The target is the bacterial phosphoribosylformylglycinamidine synthase subunit PurS: MYKVKVYITLRESVLDPQGAAVQQSLHSLTYNEVSDVRVGKYIELTIKDTDRDLDQLVKEMCEKLLANTVIEAYRYDVEEVITQ

The starting binder is a nanobody of 125 residues: EVQLVESGGGLVQPGGSLRLSCAASGFTFSLYYMSWVRQAPGKGLEWVATISRGGRKTYYVDSVKGRFTISRDNAKKSLYLQMNSLRAEDTAVYYCARIKYFNGDGPTLEFIDHRGQGTLVTVSS

The predicted pose of the binder on its target:
């Protein structure tokens, strides 16, 4: 069984109004050392053992549903869930 | 702790061959994409080759295609680079690197989270 951790962020060229609003709020709370804020999505998948290529499966799910690849980039890592 | 230890570097004449090895420990080797990267004297780090978790997919920078072959043995926790038809421009310190993330398009230098100390390859007549 696998745990897949997916990180989805706006591409660097895309403006992030939510990030800008958070940054402004942090400056109002005196955290002026914060020079940039980007807000993204974190999705955890638990995937049963399968004969399918796990990387192809995750790529398909990200590109069909989990991310809007026009404005978002994604990356993921894979952990094996150890069972006795 | 994650450890990557390269070996197999040396002095070789142009047209010669070398086989680099990397011994991995401290992590589940078979779950990670692995890469070879290199740094020529006075230059920045250059990506050379990457291999998928199971070894089914390989990727190469254009300048080494047809000459270098990346492979792995997950049972031995080992990564290899067979280098044939070596040229003077291949002179560099070669590093074994672990790839933290995969984004479906192939690896970049920015996803490397660990690398070894390197093994020197010198191609000179």
């Amino acid at each position: 069984m696998y745990k897949v951790k997916v990180y989805i962020t706006l591409r660097e060229s895309v403006l992030d109004p939510q990030g800008a609003a958070v940054q402004q709020s942090l400056h109002s709370l005196t955290y002026n050392e914060v020079s940039d804020v980007r807000v993204g999505k974190y999705i955890e998948l638990t995937i049963k053992d399968t004969d399918r290529d796990l990387d192809q499966l995750v790529k398909e799910m990200c590109e069909k549903l989990l991310a809007n690849t026009v404005i978002e980039a994604y990356r993921y890592d894979v952990e094996e869930v150890i069972t006795q | 702790e994650v450890q990557l230890v390269e070996s197999g570097g040396g002095l070789v004449q142009p047209g010669g061959s070398l086989r680099l090895s990397c011994a991995a420990s401290g992590f589940t080797f078979s779950l990670y994409y692995m890469s070879w990267v290199r740094q020529a004297p006075g230059k920045g780090l250059e990506w050379v080759a990457t291999i998928s978790r199971g070894g089914r997919k390989t990727y190469y920078v254009d300048s080494v295609k047809g000459r270098f072959t990346i492979s792995r043995d997950n049972a031995k926790k080992s990564l290899y680079l067979q280098m044939n038809s070596l040229r003077a421009e291949d002179t560099a310190v070669y590093y074994c690197a672990r790839i933290k993330y995969f984004n479906g398009d192939g690896p970049t230098l920015e996803f490397i989270d660990h690398r070894g100390q390197g093994t020197l390859v010198t191609v000179s007549s």

The site spans a target strand carrying Tyr74 through Glu80, the strand residues Tyr2 and Tyr7, a helix bearing Asp55 and Lys59, and the loop residue Asp53. Of the nanobody's three binding loops, CDR3 lies against the Tyr74 strand, CDR2 presents arginines to Asp53 and Asp55, and CDR1 reaches Tyr2, Asp55, Glu79 and Glu80. Numbering runs sequentially along each chain and follows no antibody scheme.

Nothing here is measured in a laboratory: every structure and every outcome is a computed prediction. Each design is built on, and compared with, the best so far, called the parent.

Problem: How does L31I/G104A fare, with one substitution in CDR1 and one in CDR3?

Solution: It is a poorer predicted binder, and the parent stays. In the parent, binder Leu31 rests against target Tyr2, Glu79 and Glu80, and the backbone of binder Gly104 hydrogen-bonds to target Lys59. The new design has no reliable pose, so contacts cannot show which substitution is responsible.

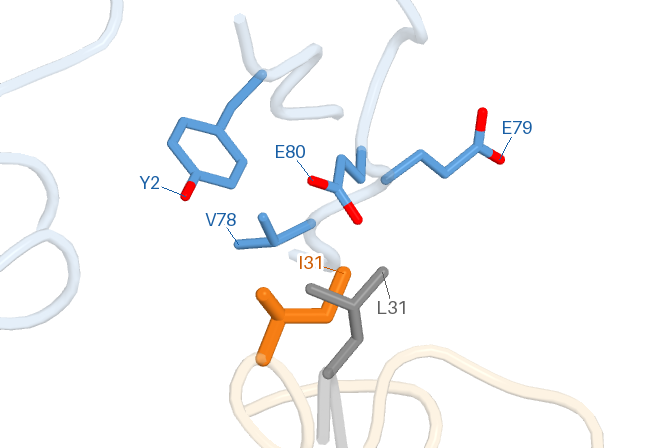
L31I beside target Tyr2, Glu79 and Glu80, with the old side chain gray, the new one orange and target residues blue. Each close-up shows one of several predicted models, with close polar atoms joined by dashes; the discussion ignores those that don't recur across predictions.

Problem: What follows from G54S/N103S, which puts a serine in both CDR2 and CDR3?

Solution: The pair is predicted to boost binding and is carried forward. Binder Ser54 grazes target Asp53, where glycine made no steady contact. Binder Ser103 only brushes target Tyr74 and Arg75, giving up a backbone hydrogen bond to Tyr74. However, binder Gly104 now bonds backbone to backbone with that tyrosine, and binder Asp105 forms a salt bridge with target Arg11. These gains may outweigh the loss of binder Tyr33's hydrogen bond to target Asp55.

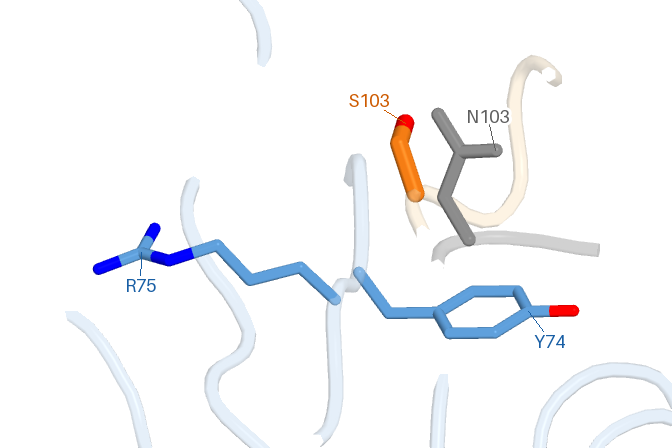
N103S with target Tyr74 and Arg75.

Problem: Y33A/I99D/F111Y trims a CDR1 ring and adds polarity to CDR3. What is the effect?

Solution: This is a better predicted binder and becomes the parent. Binder Ala33 gives up the tyrosine's packing against target Asp55, position 99 has no steady contact before or after, and binder Tyr111 lies against target Arg75 as phenylalanine did. Elsewhere, binder Leu31 gains packing with target Tyr2, and binder Ser54 a hydrogen bond to target Asp53. The benefit may be indirect and cannot be assigned to one substitution.

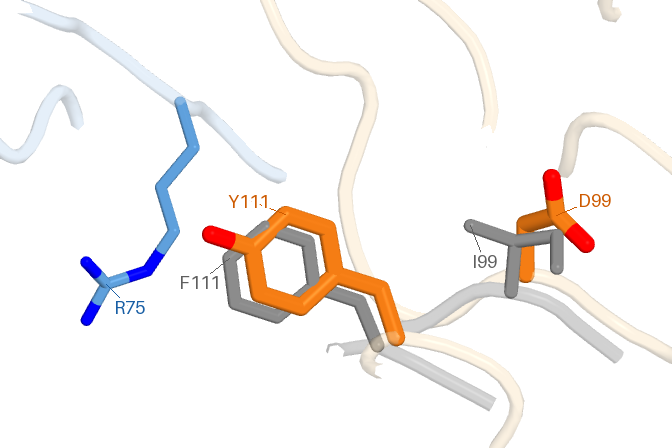
F111Y and I99D with target Arg75.

Problem: What does Y101W, a larger aromatic ring in CDR3, do on its own?

Solution: It is predicted to diminish binding sharply and is discarded. Binder Tyr101 nestles among target Tyr7, Arg75, Tyr76 and Asp77, whereas the tryptophan design cannot be placed with confidence. Being aromatic is evidently not enough, perhaps because the double ring is too bulky for this spot.

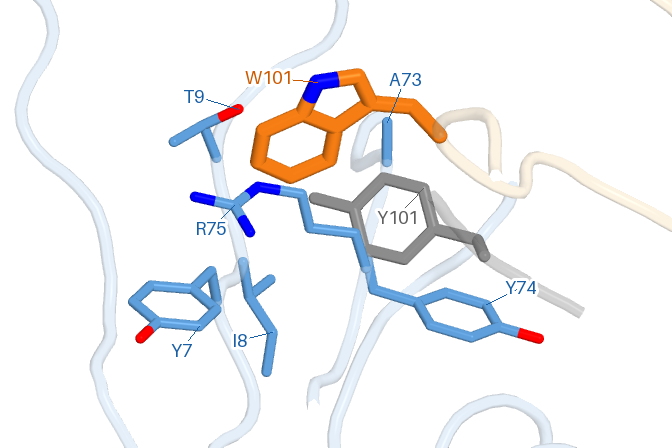
Y101W near target Tyr7, Tyr74 and Arg75, with the parent overlaid on the new pose.

Problem: Suppose R56A/Y111G shortens side chains in CDR2 and CDR3. What happens?

Solution: The result is a far poorer predicted binder, so the parent stands. Binder Arg56 packed against target Asp53 and formed a salt bridge with it, but alanine hardly reaches it. Binder Gly111 has no ring to lay against target Arg75. Binder Lys100 also loses its salt bridge to target Asp77, and binder Tyr101 trades packing with target Tyr76 for a hydrogen bond to Arg75, suggesting a wider disturbance.

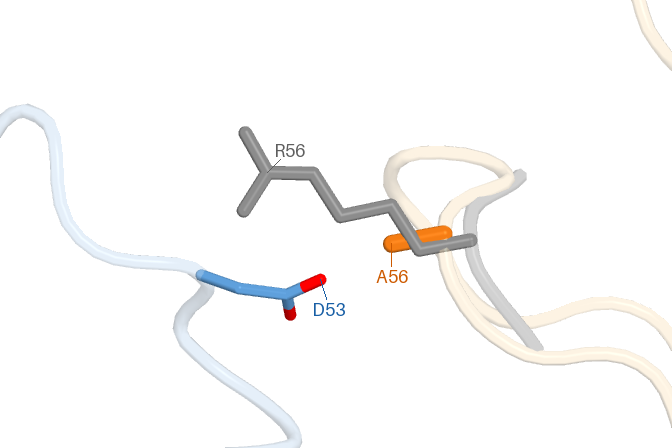
R56A beside target Asp53.

Problem: Where does R53Y/S54Y/F102L rank, with two tyrosines in CDR2 and a leucine in CDR3?

Solution: It is a much poorer predicted binder and is dropped. In the parent, binder Arg53 pairs with target Asp55 and touches Val78, binder Ser54 hydrogen-bonds to target Asp53, and binder Phe102 leans on target Lys59 and Tyr76. No dependable pose emerges, though two bulky neutral rings plausibly suit this acidic patch badly.

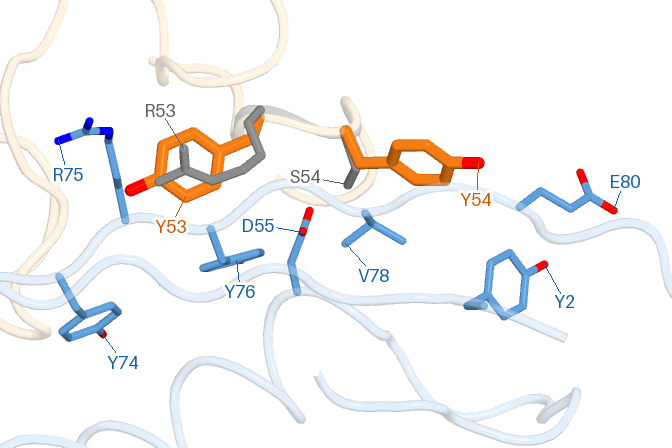
R53Y and S54Y with target Asp55, Tyr76 and Val78, the parent superimposed on the new pose.

Problem: What if CDR3 alone is altered, by Y101S/F102L/G104R?

Solution: Predicted binding is greatly diminished, and nothing is kept. The binder loses two rings that packed against target Tyr76 and its surroundings, along with the flexible glycine whose backbone paired with target Tyr74. Any of these losses could matter, and the new pose is too uncertain to separate them.

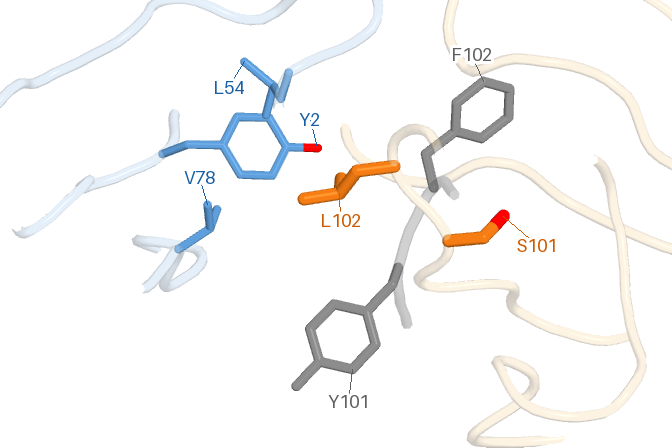
F102L and Y101S with target Tyr2, Leu54 and Val78, the parent overlaid on the new pose.

Problem: R53Q makes one CDR2 side chain neutral while keeping it polar. How does it compare?

Solution: It is a far poorer predicted binder and is set aside. Binder Arg53 supplied a salt bridge to target Asp55 and packing against Asp55 and Val78, and with glutamine no convincing pose is found. This isolates the arginine as important, probably for its charge, its reach or both.

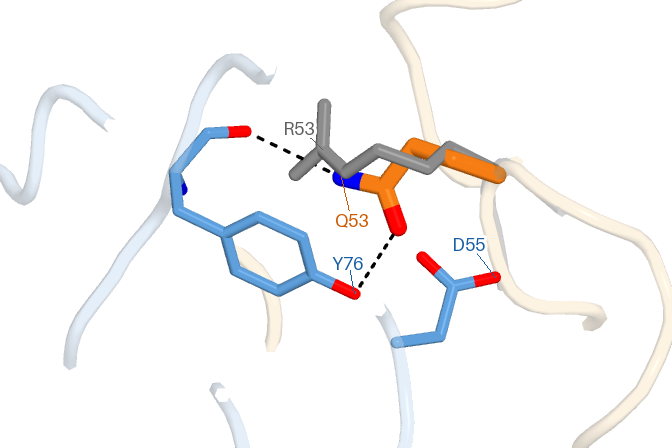
R53Q with target Asp55 and Tyr76, the parent laid over the new pose.

Problem: R53K/F102W/D105E keeps each residue in its chemical class, across CDR2 and CDR3. What results?

Solution: The trio is predicted to diminish binding severely and is not retained. The parent's Arg53, Phe102 and Asp105 engage target Asp55, Tyr76 and Arg11 respectively, while their replacements cannot be reliably positioned. Since the charges are preserved, side-chain length and shape seem to matter.

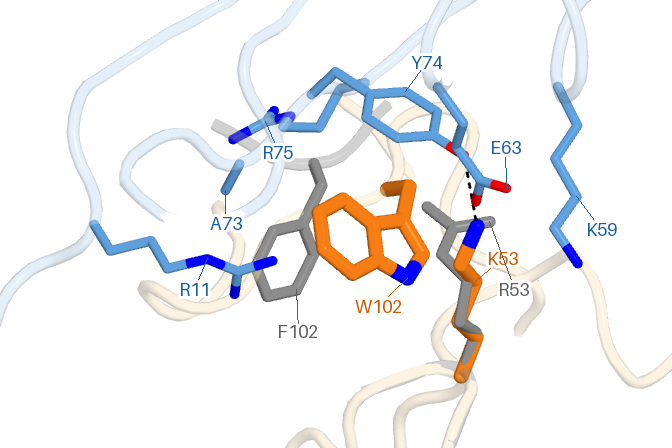
F102W and R53K with target Arg11, Lys59 and Tyr74, the parent superimposed on the new pose.

Problem: How about L31I/D105E, which moves a branch in CDR1 and lengthens an acid in CDR3?

Solution: This is a much poorer predicted binder, and the parent remains. Binder Ile31 adds target Val78 and Glu79 to leucine's partners, Tyr2 and Glu80, and binder Glu105 keeps the bridge to target Arg11. Binder Thr28 and Ser103 gain contacts too, but binder Lys57 comes close to target Lys59. Repulsion between these lysines may contribute; otherwise the contacts do not explain the drop.

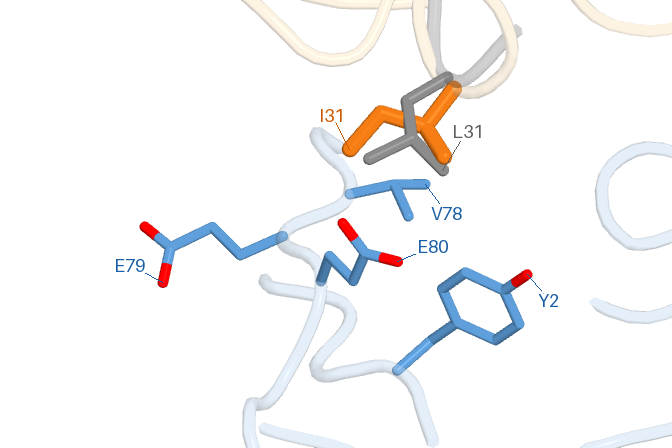
L31I among target Tyr2, Val78, Glu79 and Glu80.

Problem: What comes of R53H/Y101V/Y111D, with smaller residues in CDR2 and CDR3?

Solution: It is predicted to diminish binding greatly and goes no further. Histidine is shorter than the binder arginine that paired with target Asp55, and mostly uncharged. Both binder rings that lay against target Arg75 also disappear. Without a trustworthy pose, there is no evidence that the new aspartate pairs with Arg75 instead.

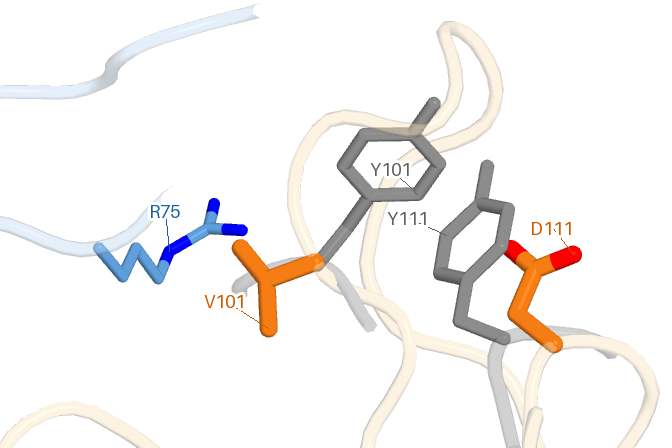
Y101V and Y111D with target Arg75, the parent overlaid on the new pose.

Problem: What does a single charge reversal in CDR2, K57E, bring?

Solution: It gives a better predicted binder, which becomes the parent. Binder Lys57 had no steady partner, whereas Glu57 forms a salt bridge with Lys59 on the target helix. The binder's own Tyr59 gains a hydrogen bond to that lysine, and binder Ser103 gains one to the backbone of target Tyr74. Charge complementarity is the likely reason: this site has many acids, but here it offers a positive charge.

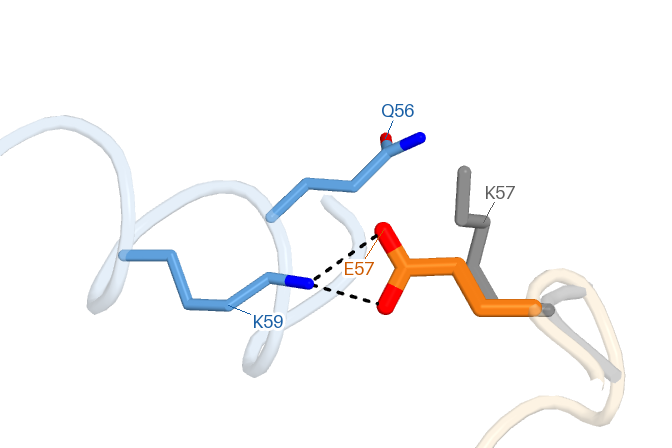
K57E beside target Gln56 and Lys59.

Problem: S52N/F102V/Y111F adds an amide to CDR2 and pares down two CDR3 residues. Which way does it go?

Solution: It is predicted to boost binding, and all three substitutions are carried forward. Binder Ser52 only skimmed target Asp55, but Asn52 hydrogen-bonds to both Asp53 and Asp55. Binder Val102 retains the backbone pairing and packing with target Tyr76 while letting go of Asp55 and Lys59. Binder Phe111 stays against target Arg75, and binder Ser103 loses its bond to target Tyr74. The asparagine is a plausible source of the gain, though it is not tested alone.

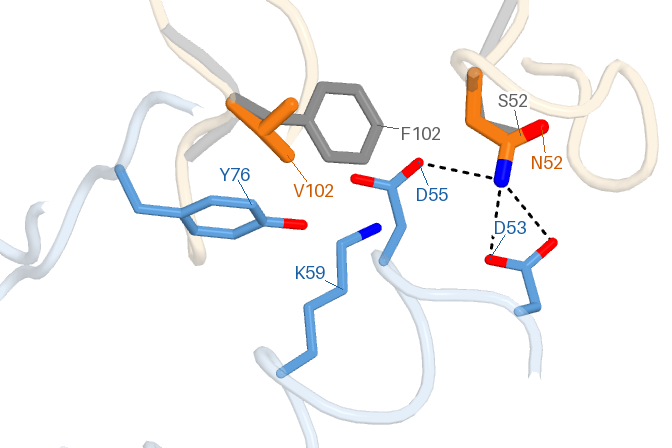
F102V and S52N with target Asp53, Asp55, Lys59 and Tyr76.

Problem: What happens when V102L/S103V/F111Y slightly enlarges three CDR3 residues?

Solution: The design is a far poorer predicted binder and is left behind. Binder Leu102 keeps the contacts with target Tyr76 and adds packing against Asp55. Binder Val103, like serine, only brushes target Tyr74 and Arg75, and binder Tyr111 still meets that arginine. Such similar contacts leave the large loss unexplained.

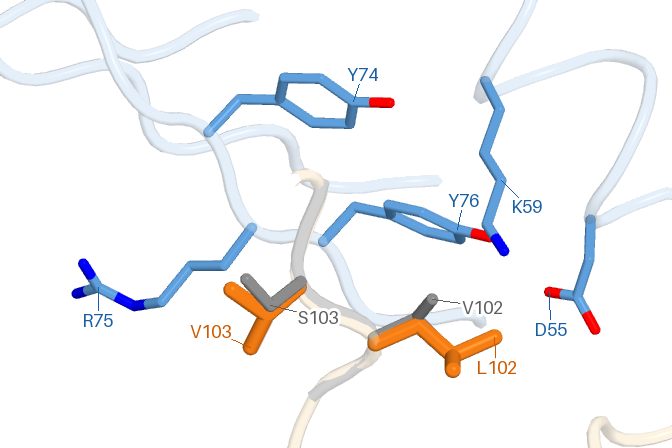
V102L and S103V with target Asp55, Tyr74, Arg75 and Tyr76.

Problem: N52R/S54D/R56D redistributes charge along CDR2. What is the consequence?

Solution: Predicted binding is strongly diminished, so the parent holds. Binder Asn52, Ser54 and Arg56 all contact target Asp53, the first two through hydrogen bonds. The new arrangement is uncertain, but two added carboxylates would be expected to repel that aspartate.

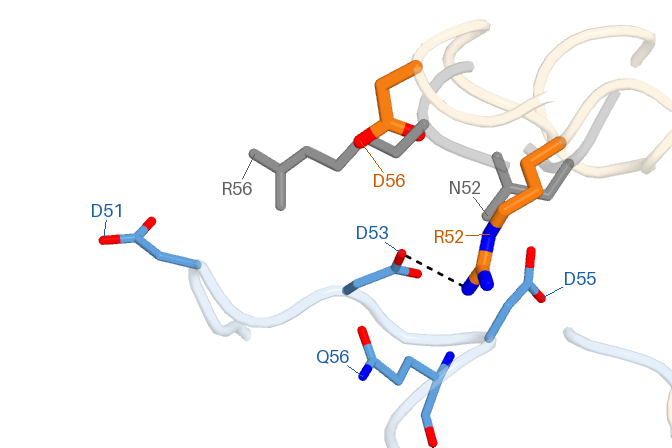
N52R and R56D with target Asp51, Asp53, Asp55 and Gln56.

Problem: How does R56S/Y59V/Y101R perform, shortening two CDR2 residues and placing arginine in CDR3?

Solution: It is a much poorer predicted binder and is discarded. It replaces binder Arg56, which rested on target Asp53, binder Tyr59, which hydrogen-bonded to target Lys59, and the binder ring at 101. An arginine there might be repelled by target Arg75, but no reliable pose is available to check this.

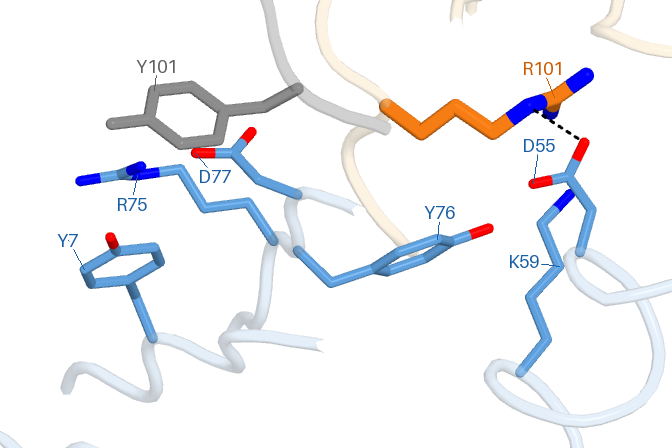
Y101R with target Tyr7, Arg75, Tyr76 and Asp77.

Problem: And what of R53T/Y101R/D105T, combining that arginine with threonines in CDR2 and CDR3?

Solution: This too is predicted to diminish binding steeply and is dropped. Besides losing the Tyr101 ring, the binder gives up the charges that paired with target Asp55 and Arg11. Threonine can make neither salt bridge, although the doubtful pose leaves each substitution's share unknown.

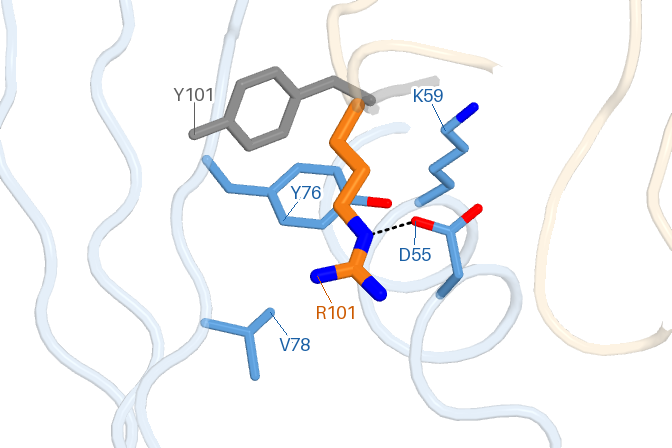
Y101R with target Asp55, Lys59, Tyr76 and Val78, the parent laid over the new pose.

Problem: What should we expect from R53K/Y59T/F111Y, with two substitutions in CDR2 and one in CDR3?

Solution: It is a far poorer predicted binder, and the parent is retained. Binder Lys53 reproduces arginine's contacts with target Asp55 and Val78, and binder Tyr111 remains on target Arg75. Yet binder Thr59 loses hold of target Lys59, binder Asn52 loses its hydrogen bonds to target Asp53 and Asp55, and binder Arg56 no longer rests on Asp53. The surrounding CDR2 network therefore seems to matter even when the salt bridge survives.

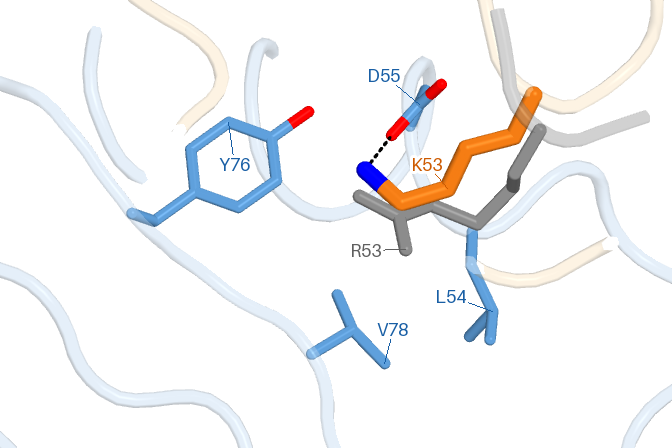
R53K with target Leu54, Asp55, Tyr76 and Val78.

Problem: What does Y101D do, exchanging a CDR3 ring for a small acid?

Solution: It is predicted to diminish binding and is not kept. Binder Asp101 gains a salt bridge with target Arg75 and still touches Tyr76, but it loses the packing against target Tyr7 and Asp77 and brings its negative charge near Asp77. The new bridge apparently cannot repay those costs.

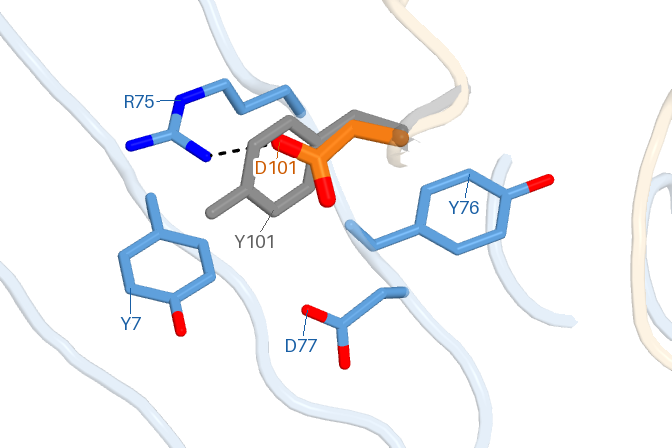
Y101D among target Tyr7, Arg75, Tyr76 and Asp77.

The best design overall carries Y33A/S52N/G54S/K57E/I99D/F102V/N103S, with position 111 back at phenylalanine. It is a far better predicted binder than the start, and its interface is modelled with confidence.

Its sequence is: EVQLVESGGGLVQPGGSLRLSCAASGFTFSLYAMSWVRQAPGKGLEWVATINRSGRETYYVDSVKGRFTISRDNAKKSLYLQMNSLRAEDTAVYYCARDKYVSGDGPTLEFIDHRGQGTLVTVSS

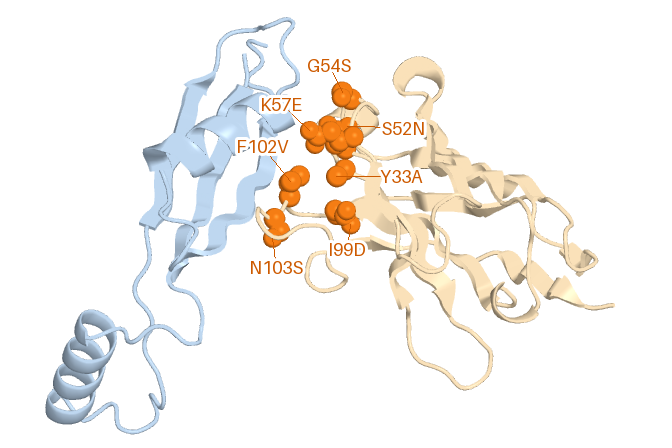
The whole final complex, with the target pale blue, the binder pale orange and side chains that differ from the start as orange spheres.

What, then, does PurS want from a binder? Along the target strand, the predictions favor a CDR3 whose backbone, at positions 102 and 104, pairs with target Tyr76 and Tyr74. Valine suffices at 102, and every improved design keeps glycine at 104. Binder Tyr101 supplies broad packing that neither tryptophan nor aspartate matches. Around it, the favored designs put phenylalanine or tyrosine at 111 against target Arg75, pair binder Lys100 and Asp105 with target Asp77 and Arg11, and rest binder Leu31 on target Tyr2 and Glu80.

In CDR2, the predictions favor matching each local charge. Binder Arg53 meets target Asp55, supported by small hydrogen-bonding side chains at 52 and 54 and arginine at 56 around target Asp53. Binder Glu57 and Tyr59 answer target Lys59.

The clearest things to avoid, supported by single substitutions, are giving up binder Arg53 or Tyr101 and leaving lysine at 57. Combined substitutions also argue, less directly, against acids at 54 and 56 or stripping the ring from 111. Even conservative substitutions that keep or add contacts can diminish predicted binding here.